# An antibody against a WYL domain-containing protein

A lysine on one of the target's strands was the landmark of this site: in the starting design, both antibody chains made backbone hydrogen bonds to it. Hydrophobic strand residues and a group of arginines lay nearby. The target was a WYL domain-containing protein from Mesobacillus maritimus, and the binder an antibody Fv.

Target sequence: MQNILVRAIEQQQLVQIIYLDANQKITQRIVRPYEINEKHLKGFCFLRKQVRLFKLDDILAVSPLRQTNKRLG

Starting design: VH: EVQLVESGGGLVQPDGSLRLSCAVSGYTLGLFSLENWIRQTPGKGLEWVASVLGKGHTQYNPSVKGRITISRDGSKNTFYLQMNSLRAEDTAVYYCAKTTFYGEHTLLDVWGQGTLVTVSS VL: DIQLTQSPSSLSASVGDRVTITCRASKSLIYEGANLLNWYQQKPGRAPKLLIYAASTLHSGVPSRFSGSGSGTHFTLTISSLQPEDFATYYCQQDARNPPTFGQGTKVEIK

Every structure, and every gain, loss or tie described here, was computed rather than measured. Numbering runs sequentially along each chain. Antibody residues are marked heavy or light; all others, such as that lysine, K25, belong to the target.

## Heavy L31->I, light D95->K and light A96->P

These mutations made predicted binding weaker than in the starting design. Heavy I31 and light P96 only grazed the target, like the residues they replaced. In CDR-L3, light D95 had made a backbone hydrogen bond to K25, which light K95 lost. Placing one lysine near another may have contributed, though the candidate did not isolate that change.

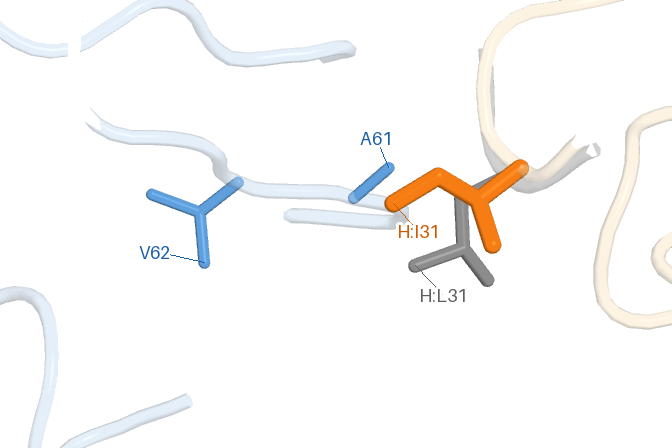
Heavy L31->I beside target A61 and V62, with the old side chain gray, the new one orange and target residues blue. Each close-up shows one of several predicted models, with close polar atoms joined by dashes; the description keeps to bonds found in a majority of the models.

## Heavy L31->F, F32->W and F101->V

Introducing this trio brought a steep decline in predicted binding. In CDR-H1, heavy F32 had rested on Q16, I17, I18, A61, V62 and S63. Tryptophan kept all but A61, now covered by heavy F31, while heavy V101 retained the old phenylalanine's partners. However, the pose shifted, and light E32 lost its salt bridge to R52. Two enlarged neighbors may have been too bulky for this surface.

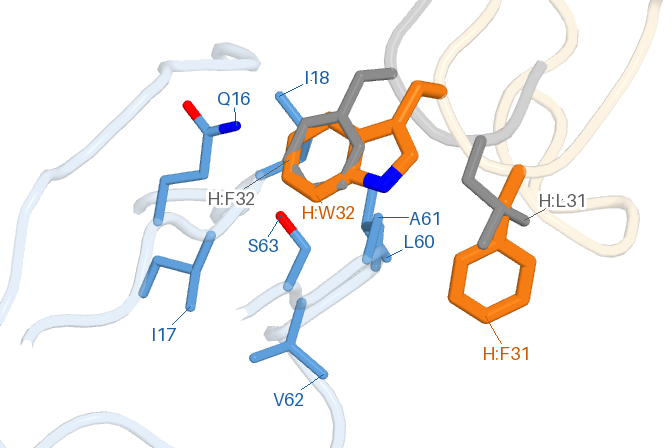
Heavy F32->W and L31->F with target Q16 to I18 and L60 to S63.

## Heavy H57->F and F101->L

Carrying these mutations, the modelled complex appeared more stable than with the starting design. In CDR-H2, heavy H57 had packed only against L60; phenylalanine also reached L20 and I26, a plausible fit of a nonpolar ring to aliphatic side chains. In CDR-H3, heavy L101 kept I18 and I26 but released T27 and Q28, and heavy G103 gained a backbone hydrogen bond to Q28. Both mutations were carried forward.

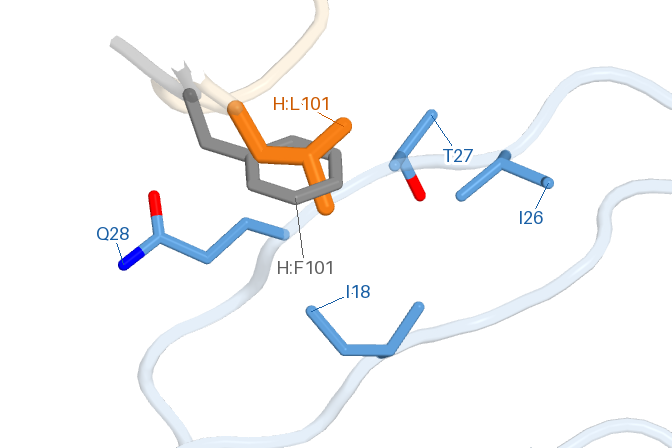
Heavy F101->L with target I18, I26, T27 and Q28.

## Light R97->G and N98->D

When this pair was introduced, the predicted complex was weaker than with the best design so far. Glycine gave up a faint contact with N23, and aspartate merely brushed Q24, against which light N98 had packed. Light D95 gained a salt bridge to K25, but the bond from heavy G103 to Q28 disappeared. A looser CDR-L3 is one possible explanation.

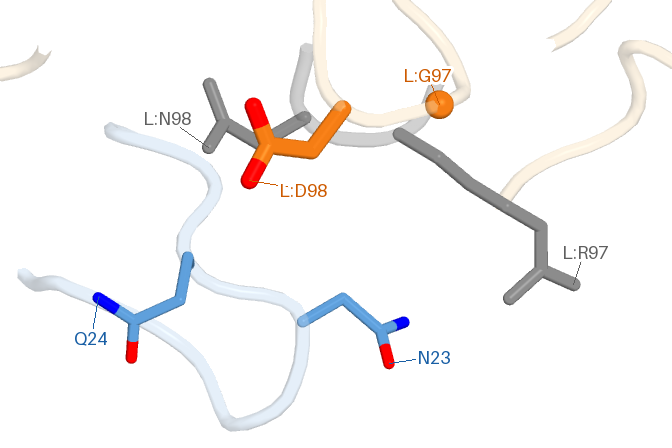
Light N98->D and R97->G near target N23 and Q24.

## Light Y31->D

After light Y31->D, predicted affinity was about the same. This CDR-L1 tyrosine had hydrogen-bonded to D21 and packed against D21, K25 and T27. Aspartate abandoned those contacts and put a negative charge near D21, but formed a salt bridge with R48. Gain and loss seemed to cancel, and the tyrosine stayed.

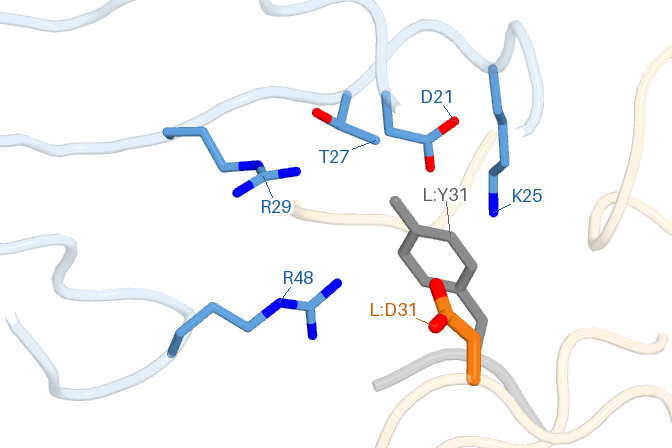
Light Y31->D among target D21, K25, T27, R29 and R48.

## Light L36->I and N98->I

The computed affinity conferred by these isoleucines roughly equalled that of the best design so far. Light 36 skimmed K25 before and after, while light I98 traded packing on Q24 for glancing contacts with N23 and Q24. That packing therefore seemed dispensable, at least in this pairing. Neither mutation was kept.

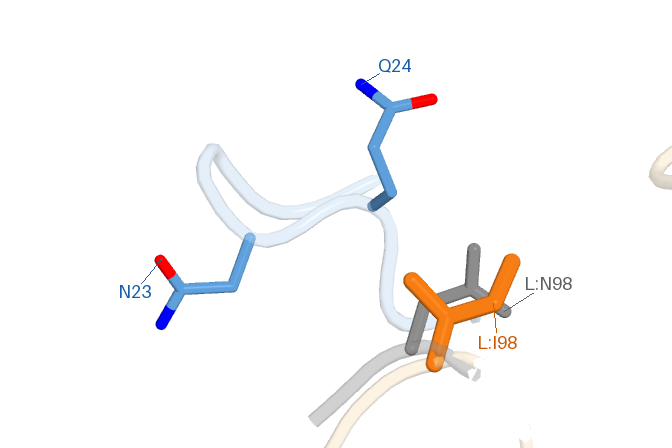
Light N98->I beside target N23 and Q24.

## Heavy F57->W, light L36->K and light N98->Y

This combination made predicted binding much weaker. Heavy W57 still met L20, I26 and L60, and light Y98 still met Q24, but heavy Q59 and heavy L101 both lost their packing on I26. Light K36 brought a positive charge close to K25. Either repulsion or crowding by the larger rings could have been responsible.

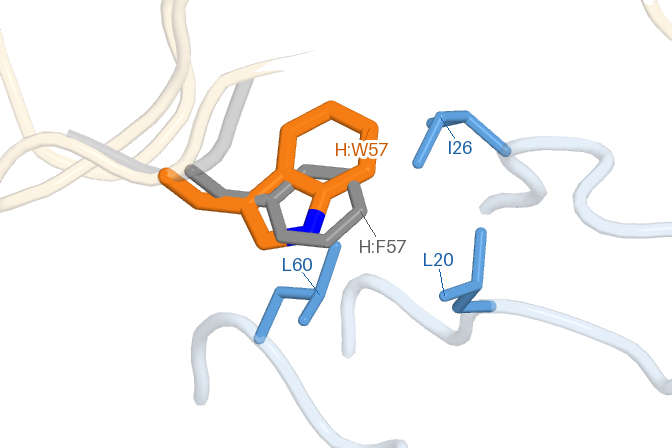
Heavy F57->W against target L20, I26 and L60.

## Light G33->W

Introducing light G33->W gave no real shift in predicted binding. The glycine had no stable contact with the target, and tryptophan only brushed L47 and R48. A large side chain presumably buried too little at this edge to matter, and it was not retained.

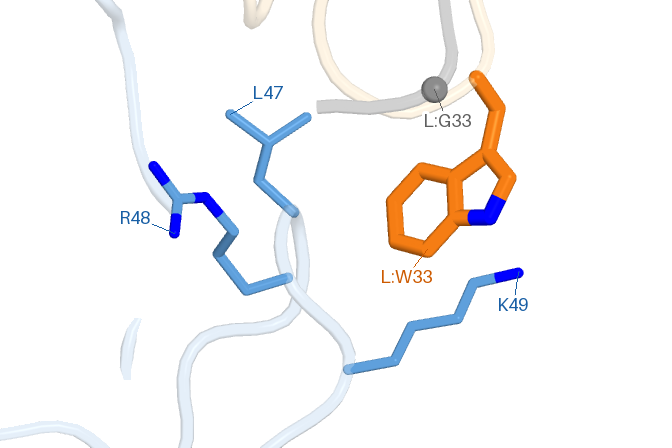
Light G33->W near target L47, R48 and K49.

## Heavy E104->D

Carrying heavy E104->D, the modelled complex appeared about as stable as the best design so far. The backbone hydrogen bond to K25 survived, and aspartate added a salt bridge to R48. Meanwhile, light E32 lost its own bridge to R48, and light Y31 lost packing on D21 and T27. The arginine seemed simply to have changed partners, and the glutamate remained.

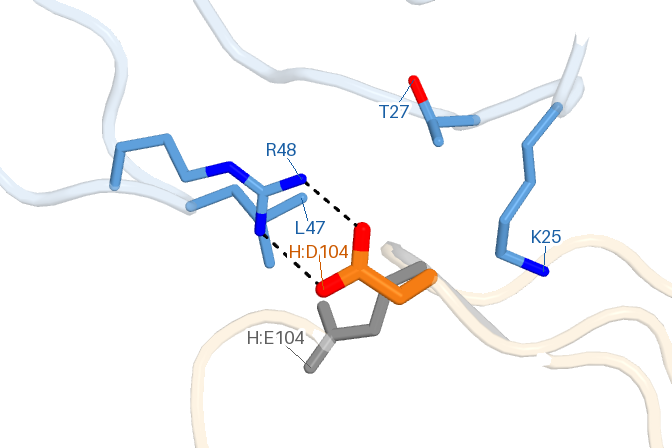
Heavy E104->D with target K25, T27, L47 and R48.

## Light A96->E

When light A96->E was introduced, the predicted complex was tighter. The residue's own contacts did not explain this, since both alanine and glutamate only grazed K25. Elsewhere, light R97 settled against N23 and heavy F32 against I17, although light E32 came close to the like-charged D21. Longer-range attraction to K25 or a subtle loop adjustment may have helped. This candidate became the best design so far.

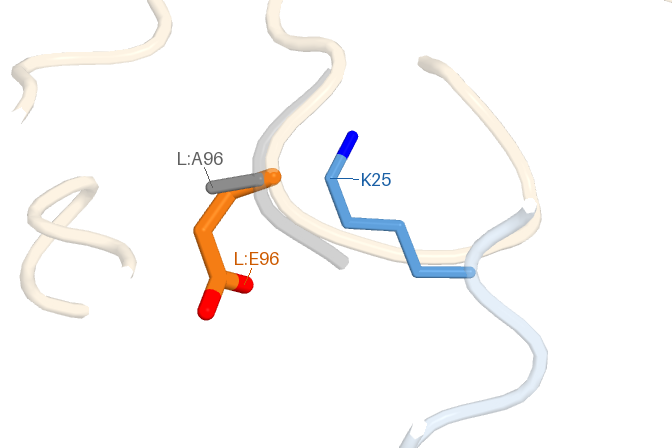
Light A96->E near target K25.

## Heavy F32->E and light R97->G

After these mutations, predicted affinity was far lower. Heavy E32 hydrogen-bonded to Q16 and S63 and still touched I18, but lost I17, A61 and V62. Light G97 lost the packing on N23. Burying a carboxylate against a partly nonpolar surface is costly, and the new hydrogen bonds probably could not replace the ring.

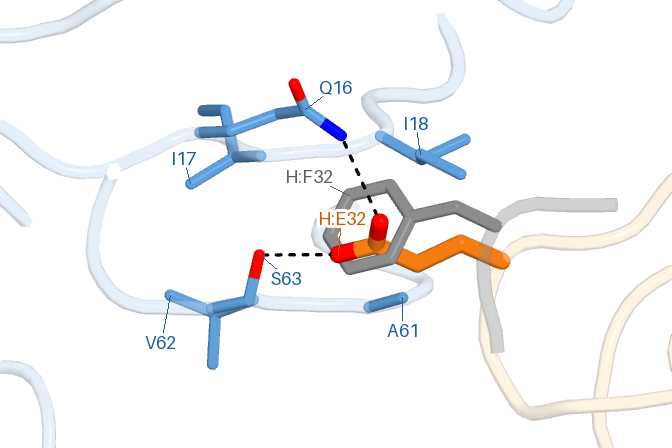
Heavy F32->E with target Q16 to I18 and A61 to S63.

## Heavy F32->E, heavy G103->K and light Y31->I

The predicted affinity conferred by this set fell far behind that of the best design so far. Heavy E32 made the same exchange of packing for hydrogen bonds. Heavy K103 kept a main-chain bond to Q28 and reached L47. Light I31 lost the tyrosine's contacts with D21, K25, T27 and R29, and light E32 lost its bridge to R29. Heavy F32->E was again a suspect, though not the only one.

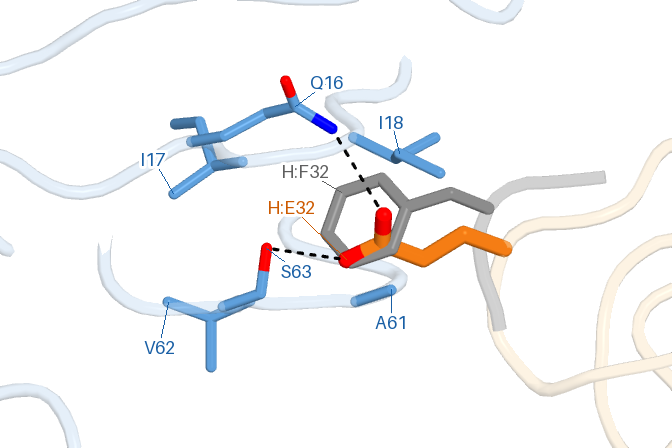
Heavy F32->E facing target Q16, I18, A61, V62 and S63.

## Heavy F32->Y, L53->Y and F57->I

These three mutations made predicted binding far weaker. Despite adding only a hydroxyl, heavy Y32 was left skimming Q16 and S63. Heavy Y53 added I26 to the leucine's contacts with I18 and L60, but heavy I57 surrendered L20 and I26. Thinner packing from both former phenylalanine positions was the likely cost.

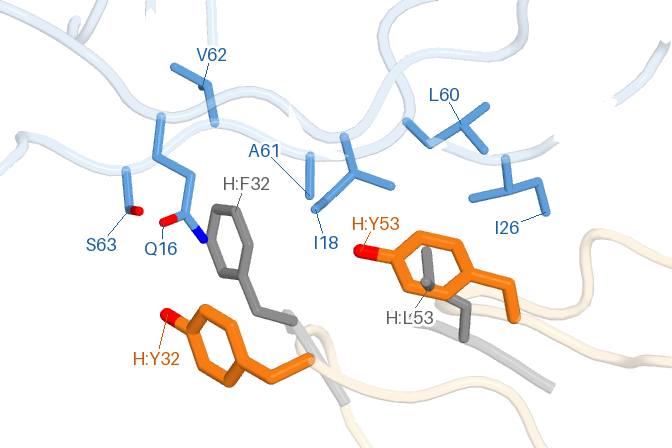
Heavy F32->Y and L53->Y with target Q16, I18, I26, L60 and S63.

## Heavy F32->L and light Y31->F

Introducing this pair produced a decline in predicted binding. Heavy L32 held only I18, suggesting that hydrophobicity without a broad ring was insufficient. Light F31 preserved the packing on D21, K25 and T27 but, lacking a hydroxyl, lost the hydrogen bonds to D21 and R29. The bridge from light E32 to R29 also disappeared.

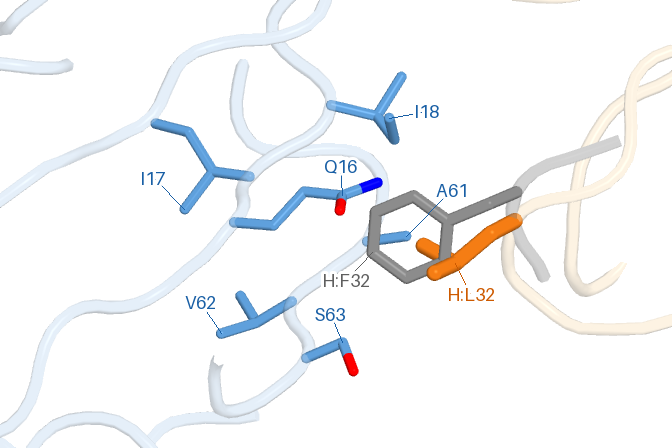
Heavy F32->L with target Q16 to I18 and A61 to S63.

## Light E32->D

Carrying light E32->D, the modelled complex appeared less stable than the best design so far. Glutamate had formed salt bridges with R29 and R52, whereas aspartate bridged only to R48. Light Y31 also lost its hydrogen bond to R29. With the charge unchanged, the shorter reach was the likely cause.

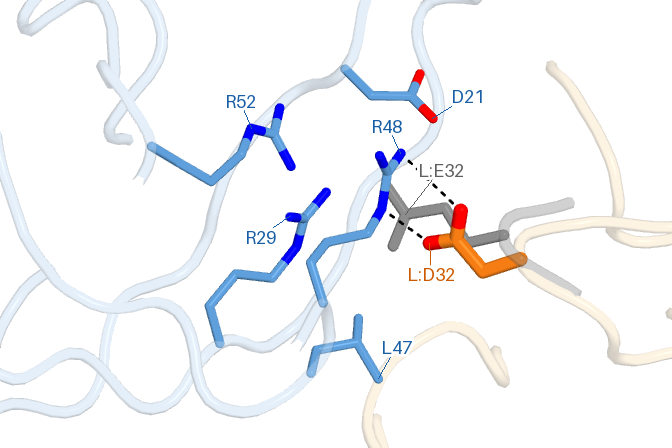
Light E32->D among target D21, R29, L47, R48 and R52.

## Heavy L101->I, heavy E104->V and light Y31->F

When these mutations were introduced, the predicted complex was tighter than with the best design so far. Heavy I101 packed on T27 and Q28 instead of I18 and I26. Heavy V104 preserved the bond to K25, which needed only the backbone. Light F31 kept D21 and K25 while losing T27 and the tyrosine's hydrogen bonds. Valine and isoleucine favor extended backbones and may have suited the target's strand, but the contacts did not clearly explain the gain. All three were kept.

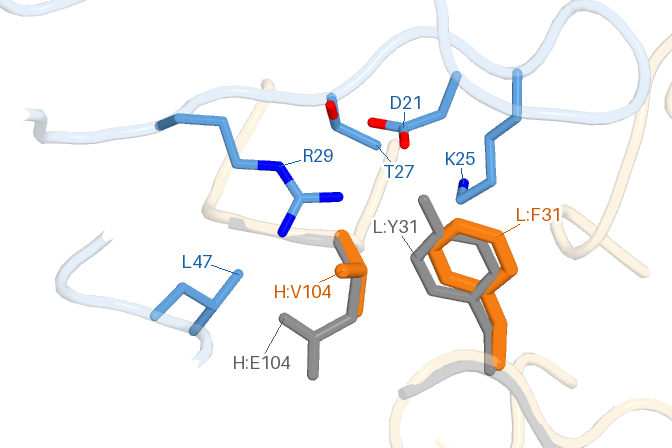
Light Y31->F and heavy E104->V with target D21, K25, T27, R29 and L47.

## The final design

That last candidate was the overall best, with a confidently modelled interface and much stronger predicted binding than the start. It differed from the start by heavy H57->F, F101->I and E104->V, and light Y31->F and A96->E.

Final design: VH: EVQLVESGGGLVQPDGSLRLSCAVSGYTLGLFSLENWIRQTPGKGLEWVASVLGKGFTQYNPSVKGRITISRDGSKNTFYLQMNSLRAEDTAVYYCAKTTIYGVHTLLDVWGQGTLVTVSS VL: DIQLTQSPSSLSASVGDRVTITCRASKSLIFEGANLLNWYQQKPGRAPKLLIYAASTLHSGVPSRFSGSGSGTHFTLTISSLQPEDFATYYCQQDERNPPTFGQGTKVEIK

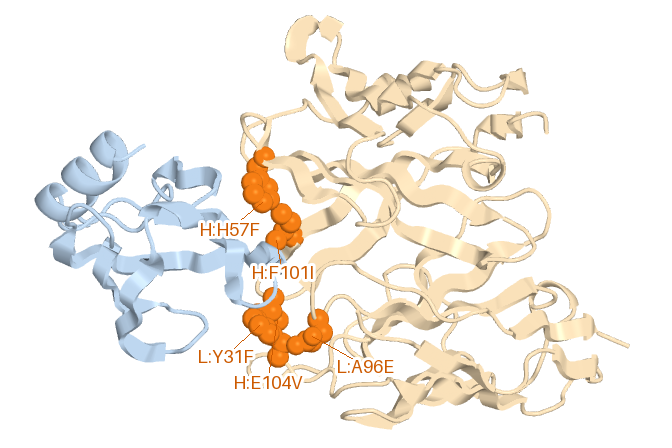
The final complex, with the target pale blue, the binder pale orange and side chains differing from the start as orange spheres.

## What the target wants

The predictions favored nonpolar cover for the target's strands: phenylalanine at heavy 32 over Q16 to I18 and A61 to S63, leucine at heavy 53 on I18 and L60, and phenylalanine at heavy 57 on L20 and L60. Every candidate that replaced either phenylalanine fared worse, although each carried other mutations too. Leucine and isoleucine at heavy 101 both featured in improved designs.

Backbone hydrogen bonds ran from heavy G103 to Q28, and from heavy 104 and light D95 to K25. Heavy 104 did not need a charge, and light 31 could cover D21 and K25 with phenylalanine. The clearest single-position preferences were for glutamate: over aspartate at light 32, facing R29, R48 and R52, and over alanine at light 96.

The predictions argued, with less certainty, against lysines near K25, bulkier rings on the hydrophobic patch and glycine at light 97. New salt bridges to R48 brought no predicted gain when other contacts were lost in exchange.